Q: The target is a GAK system XXXCH domain-containing protein from Oceanidesulfovibrio, or possibly one domain of it, and the binder is a nanobody.

Target: MNFKQIKVLMDECFSGIEEKAKAGEMPALDDVNEFIRLVKRMSMFTRDEWADDFEDFNYMANQLHHAVNKGELGNAIQIVESLNEAQTYCHQSHRY

Starting nanobody: EVQLVESGGGLVQAGGSLRLSCVASGIDLRLFKLAWYRQPPGNERDWVATIFLRRIEYADSVKGRFTVSRDNAKNTLYLQMNSLEPEDTATYYCWDHYNKIWGQGTLVTVSS

The predicted pose of the binder on its target:
């Protein structure tokens, strides 16, 4: 599986998580687990200059997992918003 | 509960330097967008700088003089202020963008 294929799967998985959060619903724990796996796999294809960005992303995804597991809906929604903004910065910063 | 506590304000001569601290509790600074604002006496709060992840943005009026940094281990945000002038006199506030929480503020007075 290549970088492009993993990125498509990761984006689809995150879209499902975001859809739930925007509806005021708790994201599914299985979806958060899948997102974490995909982020980790994508990091194996990135250059060292991206390592800090993916470390931050992975940290945020694990904190989302913690919030979902504890039933903290408000915190989970806010972390999803932060992840969405982090994704935008990563895309703009590393377009090249 | 989320709490932001600023410190490090005081009286300083023009041309001097000061470092402000914002200690956070109840949130992880790595997760959220934070900012410094300042309120000059009798005026509105003005944006100073914003930090999210590794990106820092500054108001034009402070670029090159002020530097934001973060110590994740201490859950603390810093504002290093150099080349201070009387117009920098203000109460400085830390702001959590997502939780909509202000700190209590710390007063900086720059004398001529």
């Amino acid at each position: 599986m290549n970088f492009k294929q993993i990125k498509v799967l990761m984006d689809e998985c995150f879209s499902g998580i975001e859809e739930k959060a925007k509806a005021g619903e708790m994201p599914a724990l299985d979806d958060v687990n899948e997102f974490i796996r995909l982020v980790k796999r994508m990091s194996m294809f990135t250059r060292d200059e991206w390592a800090d960005d993916f470390e931050d992303f992975n940290y945020m995804a694990n904190q989302l997992h913690h919030a979902v597991n504890k039933g903290e809906l408000g915190n989970a929604i806010q972390i999803v918003e932060s992840l969405n903004e982090a994704q935008t910065y990563c895309h703009q910063s590393h377009r090249y | 509960e989320v709490q932001l506590v600023e410190s490090g304000g005081g009286l300083v001569q023009a041309g001097g330097s000061l470092r402000l601290s914002c200690v956070a509790s109840g949130i992880d600074l790595r997760l959220f967008k934070l900012a410094w604002y300042r309120q000059p006496p009798g005026n509105e709060r003005d944006w100073v700088a914003t930090i999210f992840l590794r990106r820092i943005e500054y108001a034009d009026s402070v670029k090159g003089r002020f530097t934001v940094s973060r110590d994740n281990a201490k859950n603390t945000l810093y504002l290093q202020m150099n080349s201070l002038e009387p117009e920098d006199t203000a109460t400085y506030y830390c702001w959590d963008h997502y939780n909509k929480i202000w700190g209590q503020g710390t007063l900086v007075t720059v004398s001529s």

Where do they meet?

A: On a helical surface where the target's acidic D52, D53, E55, D56 and E85 accompany Y59, M60, I79, A86 and Y89. All structures and outcomes here are computed, not measured. Numbering is sequential along each chain, with no antibody scheme.

Q: Binder R30 in CDR1 touches target Y59; in CDR2, L53 touches target D56, M60 and A86, and R55 target Y89. Is complex formation favoured or disfavoured by R30N/L53G/R55N?

A: Disfavoured, in the prediction, and no reliable pose emerges. Shrinking three contacting side chains probably sacrifices packing.

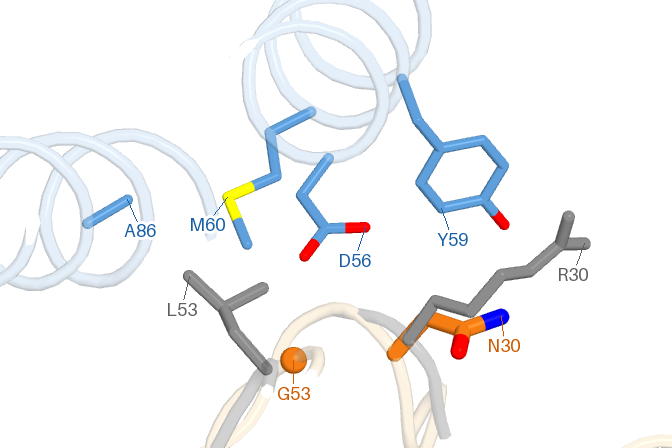
R30N and L53G, with old side chains gray, new ones orange, and target D56, Y59, M60 and A86 blue. Here and below, any dashes link polar atoms that lie close in one sampled model; the text follows the consensus of the predictions, so the two can differ.

Q: Next to L53, binder R54 touches target D52 and forms a salt bridge with D56. Does L53D/R54K bind more tightly than the running best, still the starting design?

A: No, predicted binding is weaker, with uncertain placement. An aspartate near target D56 may be repelled.

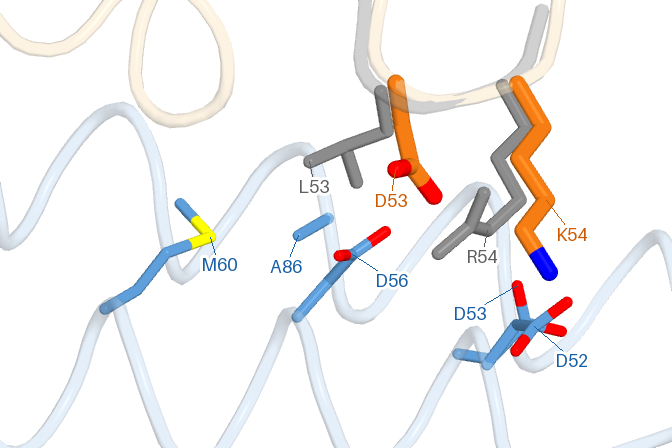
L53D/R54K laid onto the earlier pose, with target D52, D53, D56, M60 and A86.

Q: Binder D28 hydrogen-bonds to target Y59, and F52 rests against target S82, E85, A86 and Y89. Does D28N/F52I/R54S compromise binding?

A: Yes, it is predicted to. The new contacts are unresolved, but losing the ring or the salt bridge could be responsible.

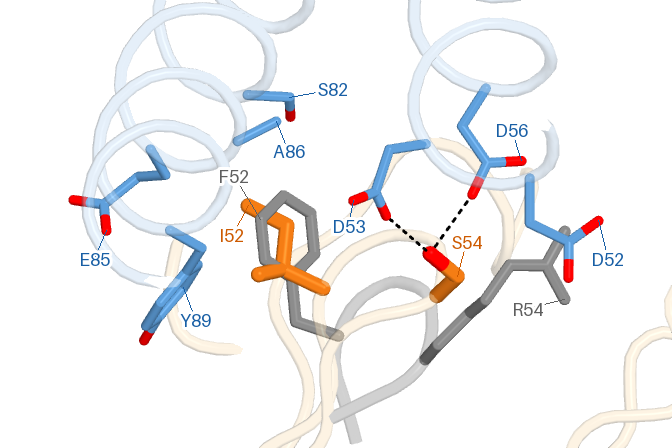
F52I and R54S near target D52, D56, S82, E85 and Y89.

Q: Does R54N alone, replacing the partner of target D56, favour or disfavour the complex?

A: It disfavours the modelled complex, leaving no dependable pose. Short, neutral asparagine presumably cannot replace arginine's hold on this acidic patch.

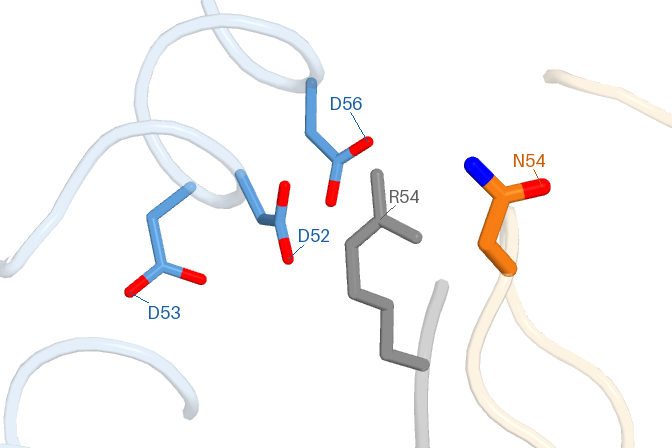
R54N beside target D52, D53 and D56.

Q: Binder L31 lies against target Y59, M60 and Q63, while N99 in CDR3 grazes target Q78. Does L31F/F52Y/N99L bind more tightly?

A: No, weaker binding is expected. The geometry is unsettled, though larger side chains at 31 and 52 might crowd the helices.

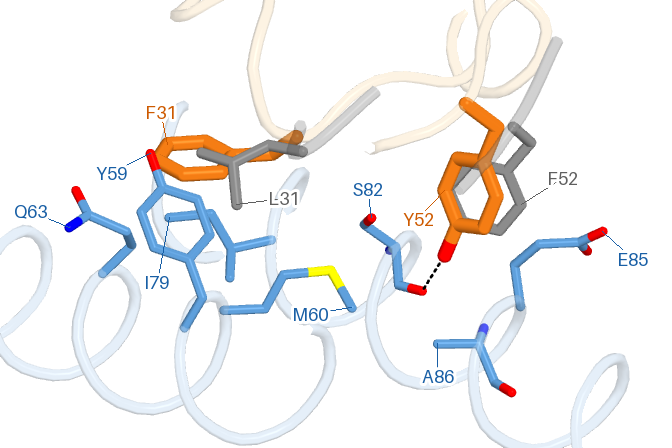
L31F and F52Y among target Y59, M60, Q63, S82 and E85.

Q: Binder R30 touches target Y59, F32 touches target Q78, and K33 pairs with target E85. Does R30V/F32K/K33Y compromise binding?

A: Yes, computed binding suffers, and the mutant has no clear placement. Removing the salt bridge to target E85 is one plausible cause.

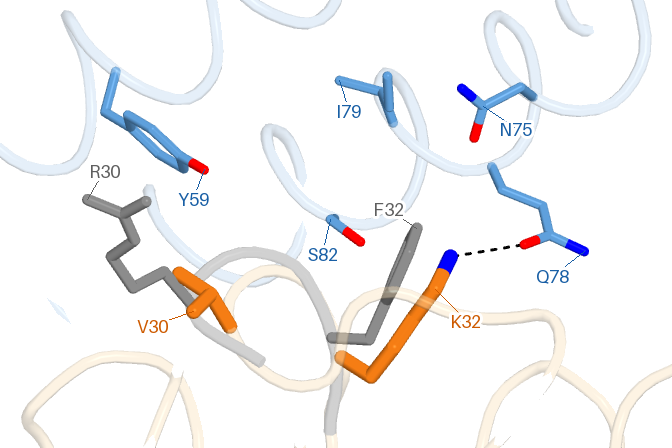
F32K and R30V with target Y59, Q78, I79 and S82.

Q: Is the complex favoured or disfavoured by F52W alone, enlarging the ring against target S82, E85, A86 and Y89?

A: Disfavoured, according to the prediction. No trustworthy pose shows why, but tryptophan may be too bulky for that space.

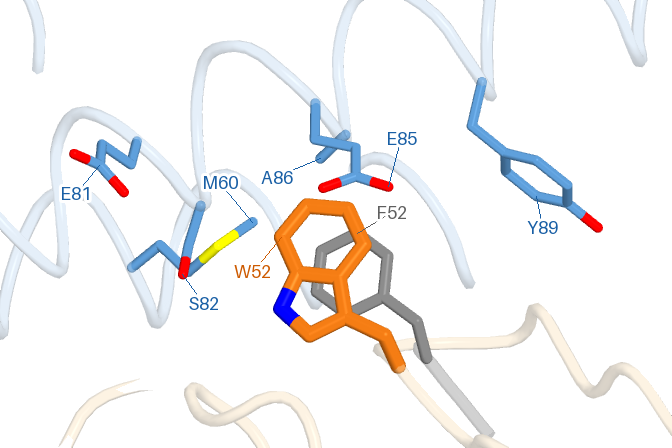
F52W amid target S82, E85, A86 and Y89.

Q: F52L/L53I changes both binder residues touching target A86. Does this mutant bind more tightly?

A: No, modelled binding is weaker and the contacts are uncertain. Both side chains remain hydrophobic, which suggests that shape matters too.

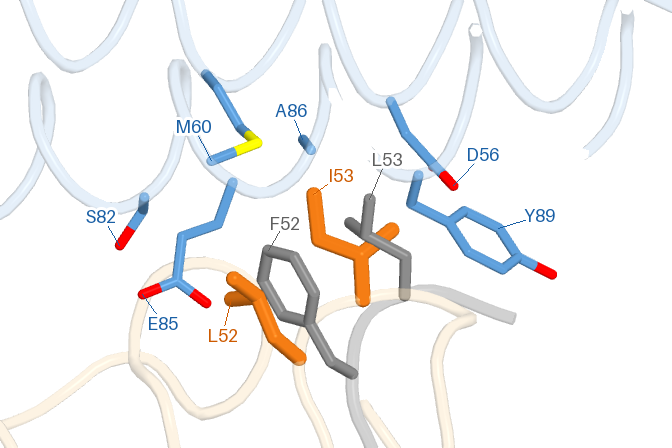
F52L/L53I facing target D56, M60, A86 and Y89.

Q: Binder Y98 in CDR3 touches target S82 and hydrogen-bonds to E85. Does Y98A compromise binding?

A: No, it is a predicted improvement and becomes the running best. A98 only brushes target Q78, but binder F32 gains contact with target I79. Removing the tyrosine may let CDR1 settle closer, outweighing the lost hydrogen bond.

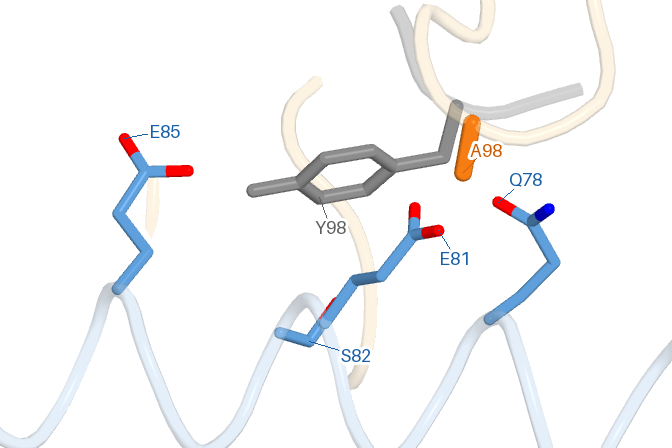
Y98A near target Q78, E81, S82 and E85.

Q: Binder F32 now touches target Q78 and I79, while L29 has no lasting target contact. Does L29F/F32Y favour or disfavour complex formation?

A: It strongly disfavours it in the prediction, with no convincing pose. The added hydroxyl may fit poorly by target I79, or F29 may distort the binder's loop.

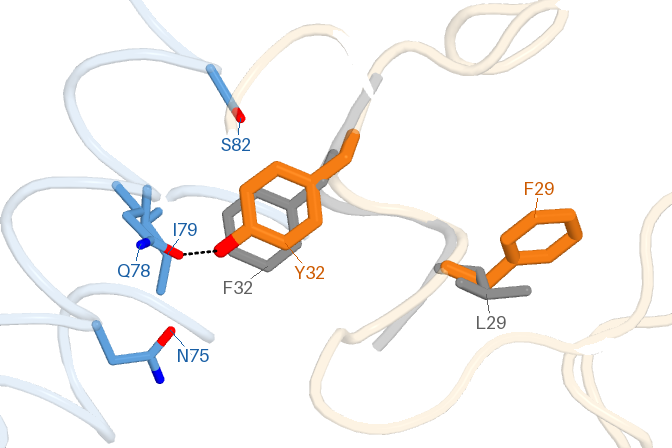
L29F/F32Y with target N75, Q78, I79 and S82.

Q: In the running best, L53 touches target D56 and A86, R54 pairs with target D56, and R55 touches target Y89 and hydrogen-bonds to S93. Does L53I/R54H/R55Y bind more tightly?

A: Yes, predicted binding is far tighter, and all three join Y98A in the running best. I53 keeps leucine's contacts. H54 lies against target D52 and D53 and hydrogen-bonds to D56 through both side chain and backbone. Y55 hydrogen-bonds to target D53 while resting on Y89, and binder F32 gains target S82.

Polar rings may suit this acidic patch because they both pack and donate hydrogen bonds, which could explain why histidine fits where asparagine did not. Still, no single substitution can take the credit.

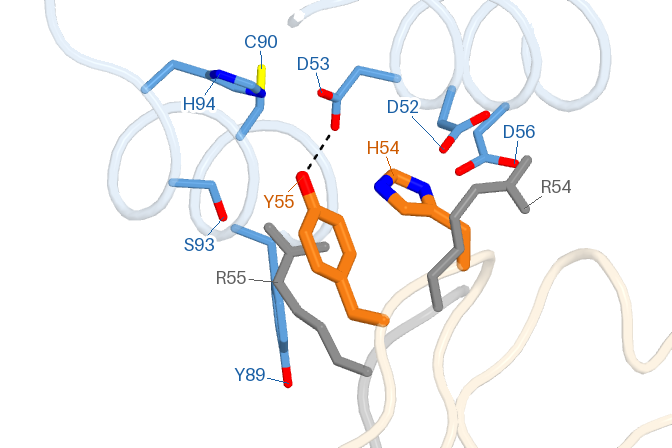
R54H and R55Y with target D52, D53, D56, Y89 and S93.

Q: Binder F32 and F52 both touch target S82, and K33 now hydrogen-bonds to target Y89 besides pairing with E85. Does F32L/K33A/F52V compromise binding?

A: Yes, severely, by the prediction. The pose is unresolved, but removing two rings and a charge probably strips away much of the interface.

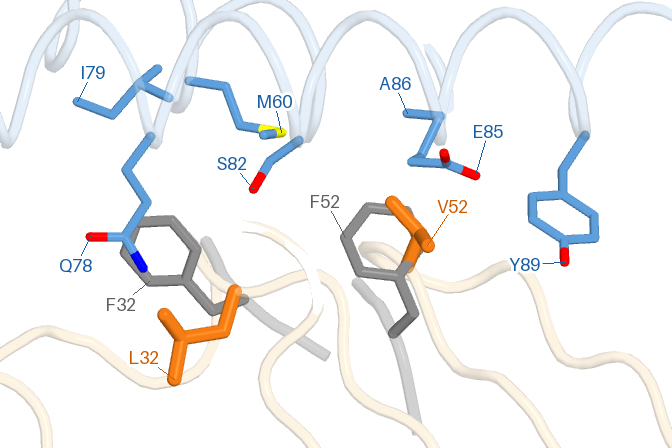
F52V and F32L opposite target Q78, I79, S82, E85 and Y89.

Q: Binder L31 touches target Y59, M60, Q63 and I79, and F32 covers target Q78, I79 and S82. Is the complex favoured or disfavoured by L31Y/F32W?

A: Disfavoured, as modelled. Y31 keeps leucine's contacts, adds packing against target S82 and hydrogen-bonds to target N75. However, W32 retains only target Q78, and binder N99 loses a hydrogen bond to that residue. The larger rings seem to cost more than they add.

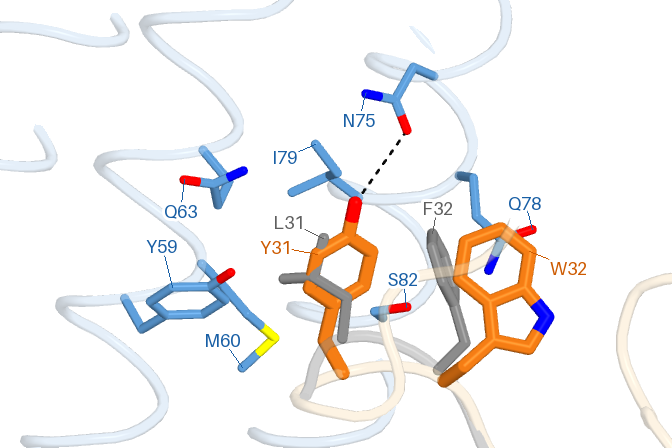
L31Y/F32W among target Y59, N75, Q78, I79 and S82.

Q: Binder K33 and F52 meet target E85 and Y89, and Y55 hydrogen-bonds to target D53. Does K33L/F52Q/Y55F bind more tightly than the running best?

A: No, computed binding is far weaker, without a reliable pose. Losing the charge, ring and hydroxyl behind those contacts could each contribute.

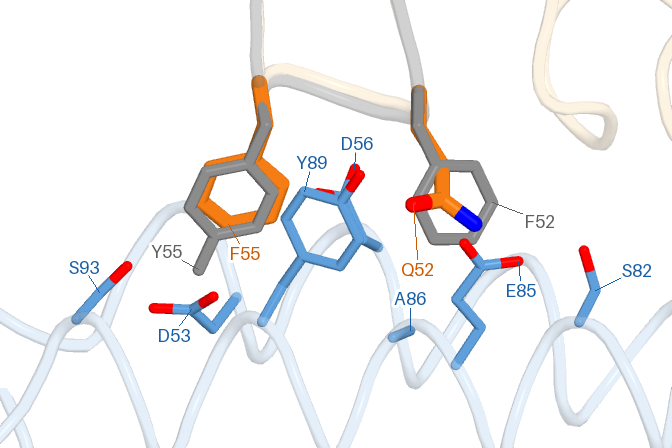
F52Q and Y55F laid onto the earlier pose, with target D53, S82, E85 and Y89.

Q: Does R30Y/F32P, replacing the binder's arginine on target Y59 and its ring on target Q78, I79 and S82, compromise binding?

A: Yes, a large loss is predicted, and placement is unclear. Proline removes the aromatic surface and may also bend CDR1.

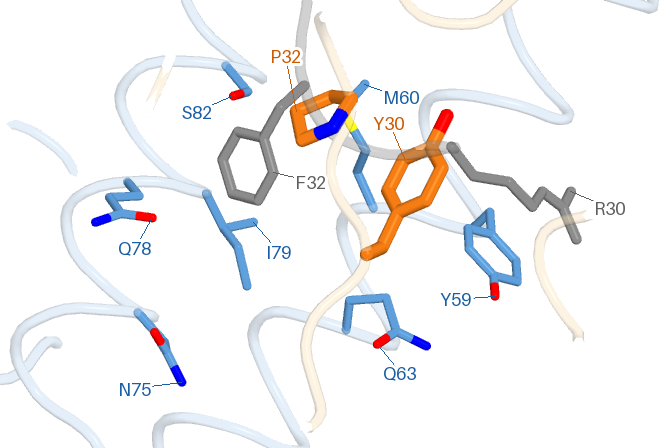
R30Y/F32P beside target Y59, Q78, I79 and S82.

Q: Binder I53 touches target D56 and A86, and F32 and F52 share target S82. Does F32W/F52Y/I53R favour or disfavour the complex?

A: It is expected to disfavour it heavily. The new contacts are unknown, but three larger side chains may overfill the interface.

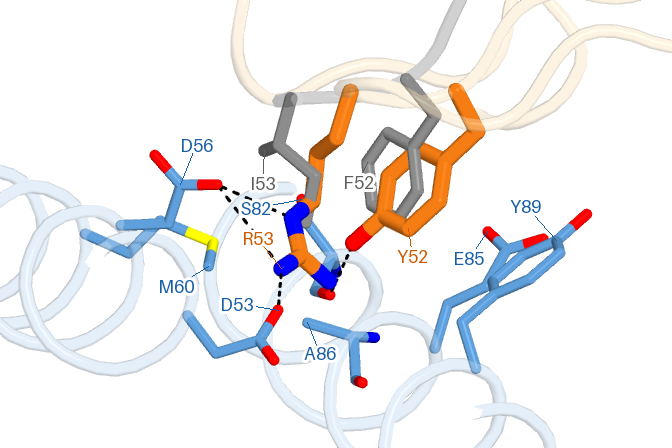
F52Y and I53R near target D56, M60, S82, A86 and Y89.

Q: Binder E57 in CDR2 only skims target Y89. Does R30Y/I53K/E57F, which also changes residues touching target Y59, D56 and A86, bind more tightly?

A: No, predicted binding is much weaker, with no settled pose. Despite the nearby acid, lysine may suit the partly hydrophobic space at binder position 53 poorly, though its effect is not isolated.

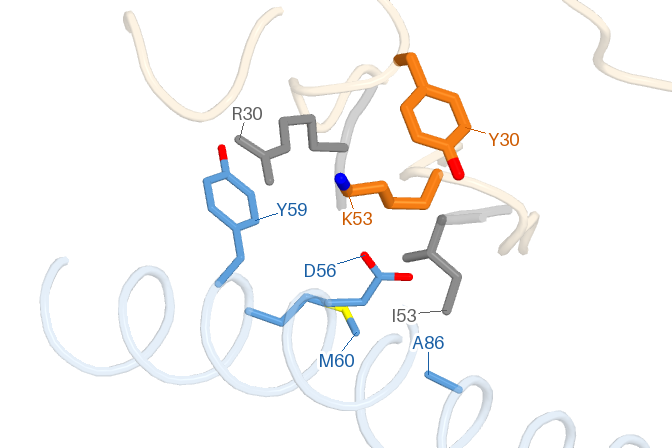
I53K and R30Y with target D56, Y59, M60 and A86.

Q: Neither binder L34 in CDR1 nor H97 in CDR3 touches the target consistently. Does L34F/H97D compromise binding?

A: No, it improves predicted binding, and both are kept. Neither new residue makes a stable target contact, but binder R30 gains a salt bridge with target E55. The effect may be indirect, through loop shape; the contacts do not explain how.

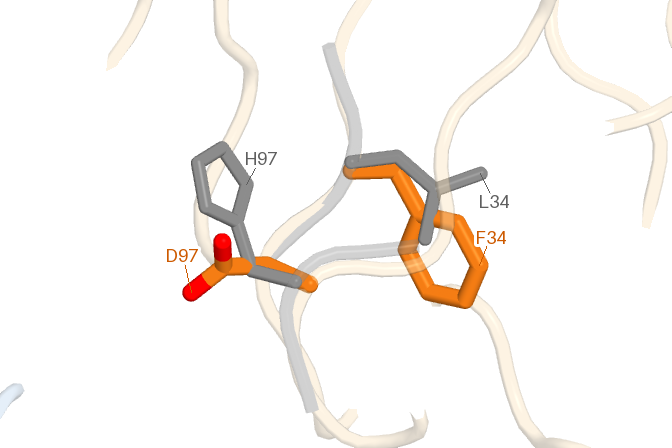
L34F/H97D, with no target residue close enough to draw.

Q: Which design is best overall?

A: The one carrying L34F/L53I/R54H/R55Y/H97D/Y98A. It is predicted to bind far better than the start, and its interface is modelled with confidence.

Final nanobody: EVQLVESGGGLVQAGGSLRLSCVASGIDLRLFKFAWYRQPPGNERDWVATIFIHYIEYADSVKGRFTVSRDNAKNTLYLQMNSLEPEDTATYYCWDDANKIWGQGTLVTVSS

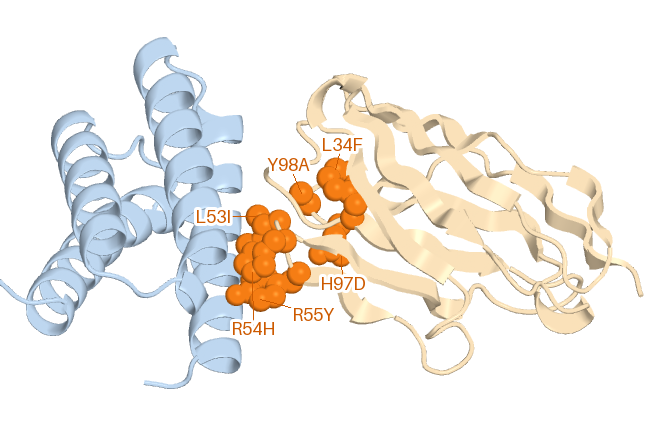
The final complex, with the target pale blue, the binder pale orange and side chains that differ from the start as orange spheres.

Q: What does this target want from a binder?

A: The predictions favour a closely fitted hydrophobic centre: binder L31 against target Y59, M60 and I79, F32 against target Q78, I79 and S82, F52 against target A86 and Y89, and an aliphatic residue at 53 by target M60 and A86.

Around it, they favour partners for the acids: binder R30 for target E55, K33 for target E85, and the polar rings H54 and Y55 for target D56 and D53. Binder D28 and N99 add hydrogen bonds to target Y59 and Q78, respectively. Small alanine is preferred to tyrosine at binder position 98, and F34 and D97 help as a pair.

They argue against tryptophan at binder position 52 and asparagine at 54. Less certainly, since these changes come in combinations, they discourage enlarging 31, replacing either phenylalanine at 32 or 52, removing K33, or putting a charge or glycine at 53.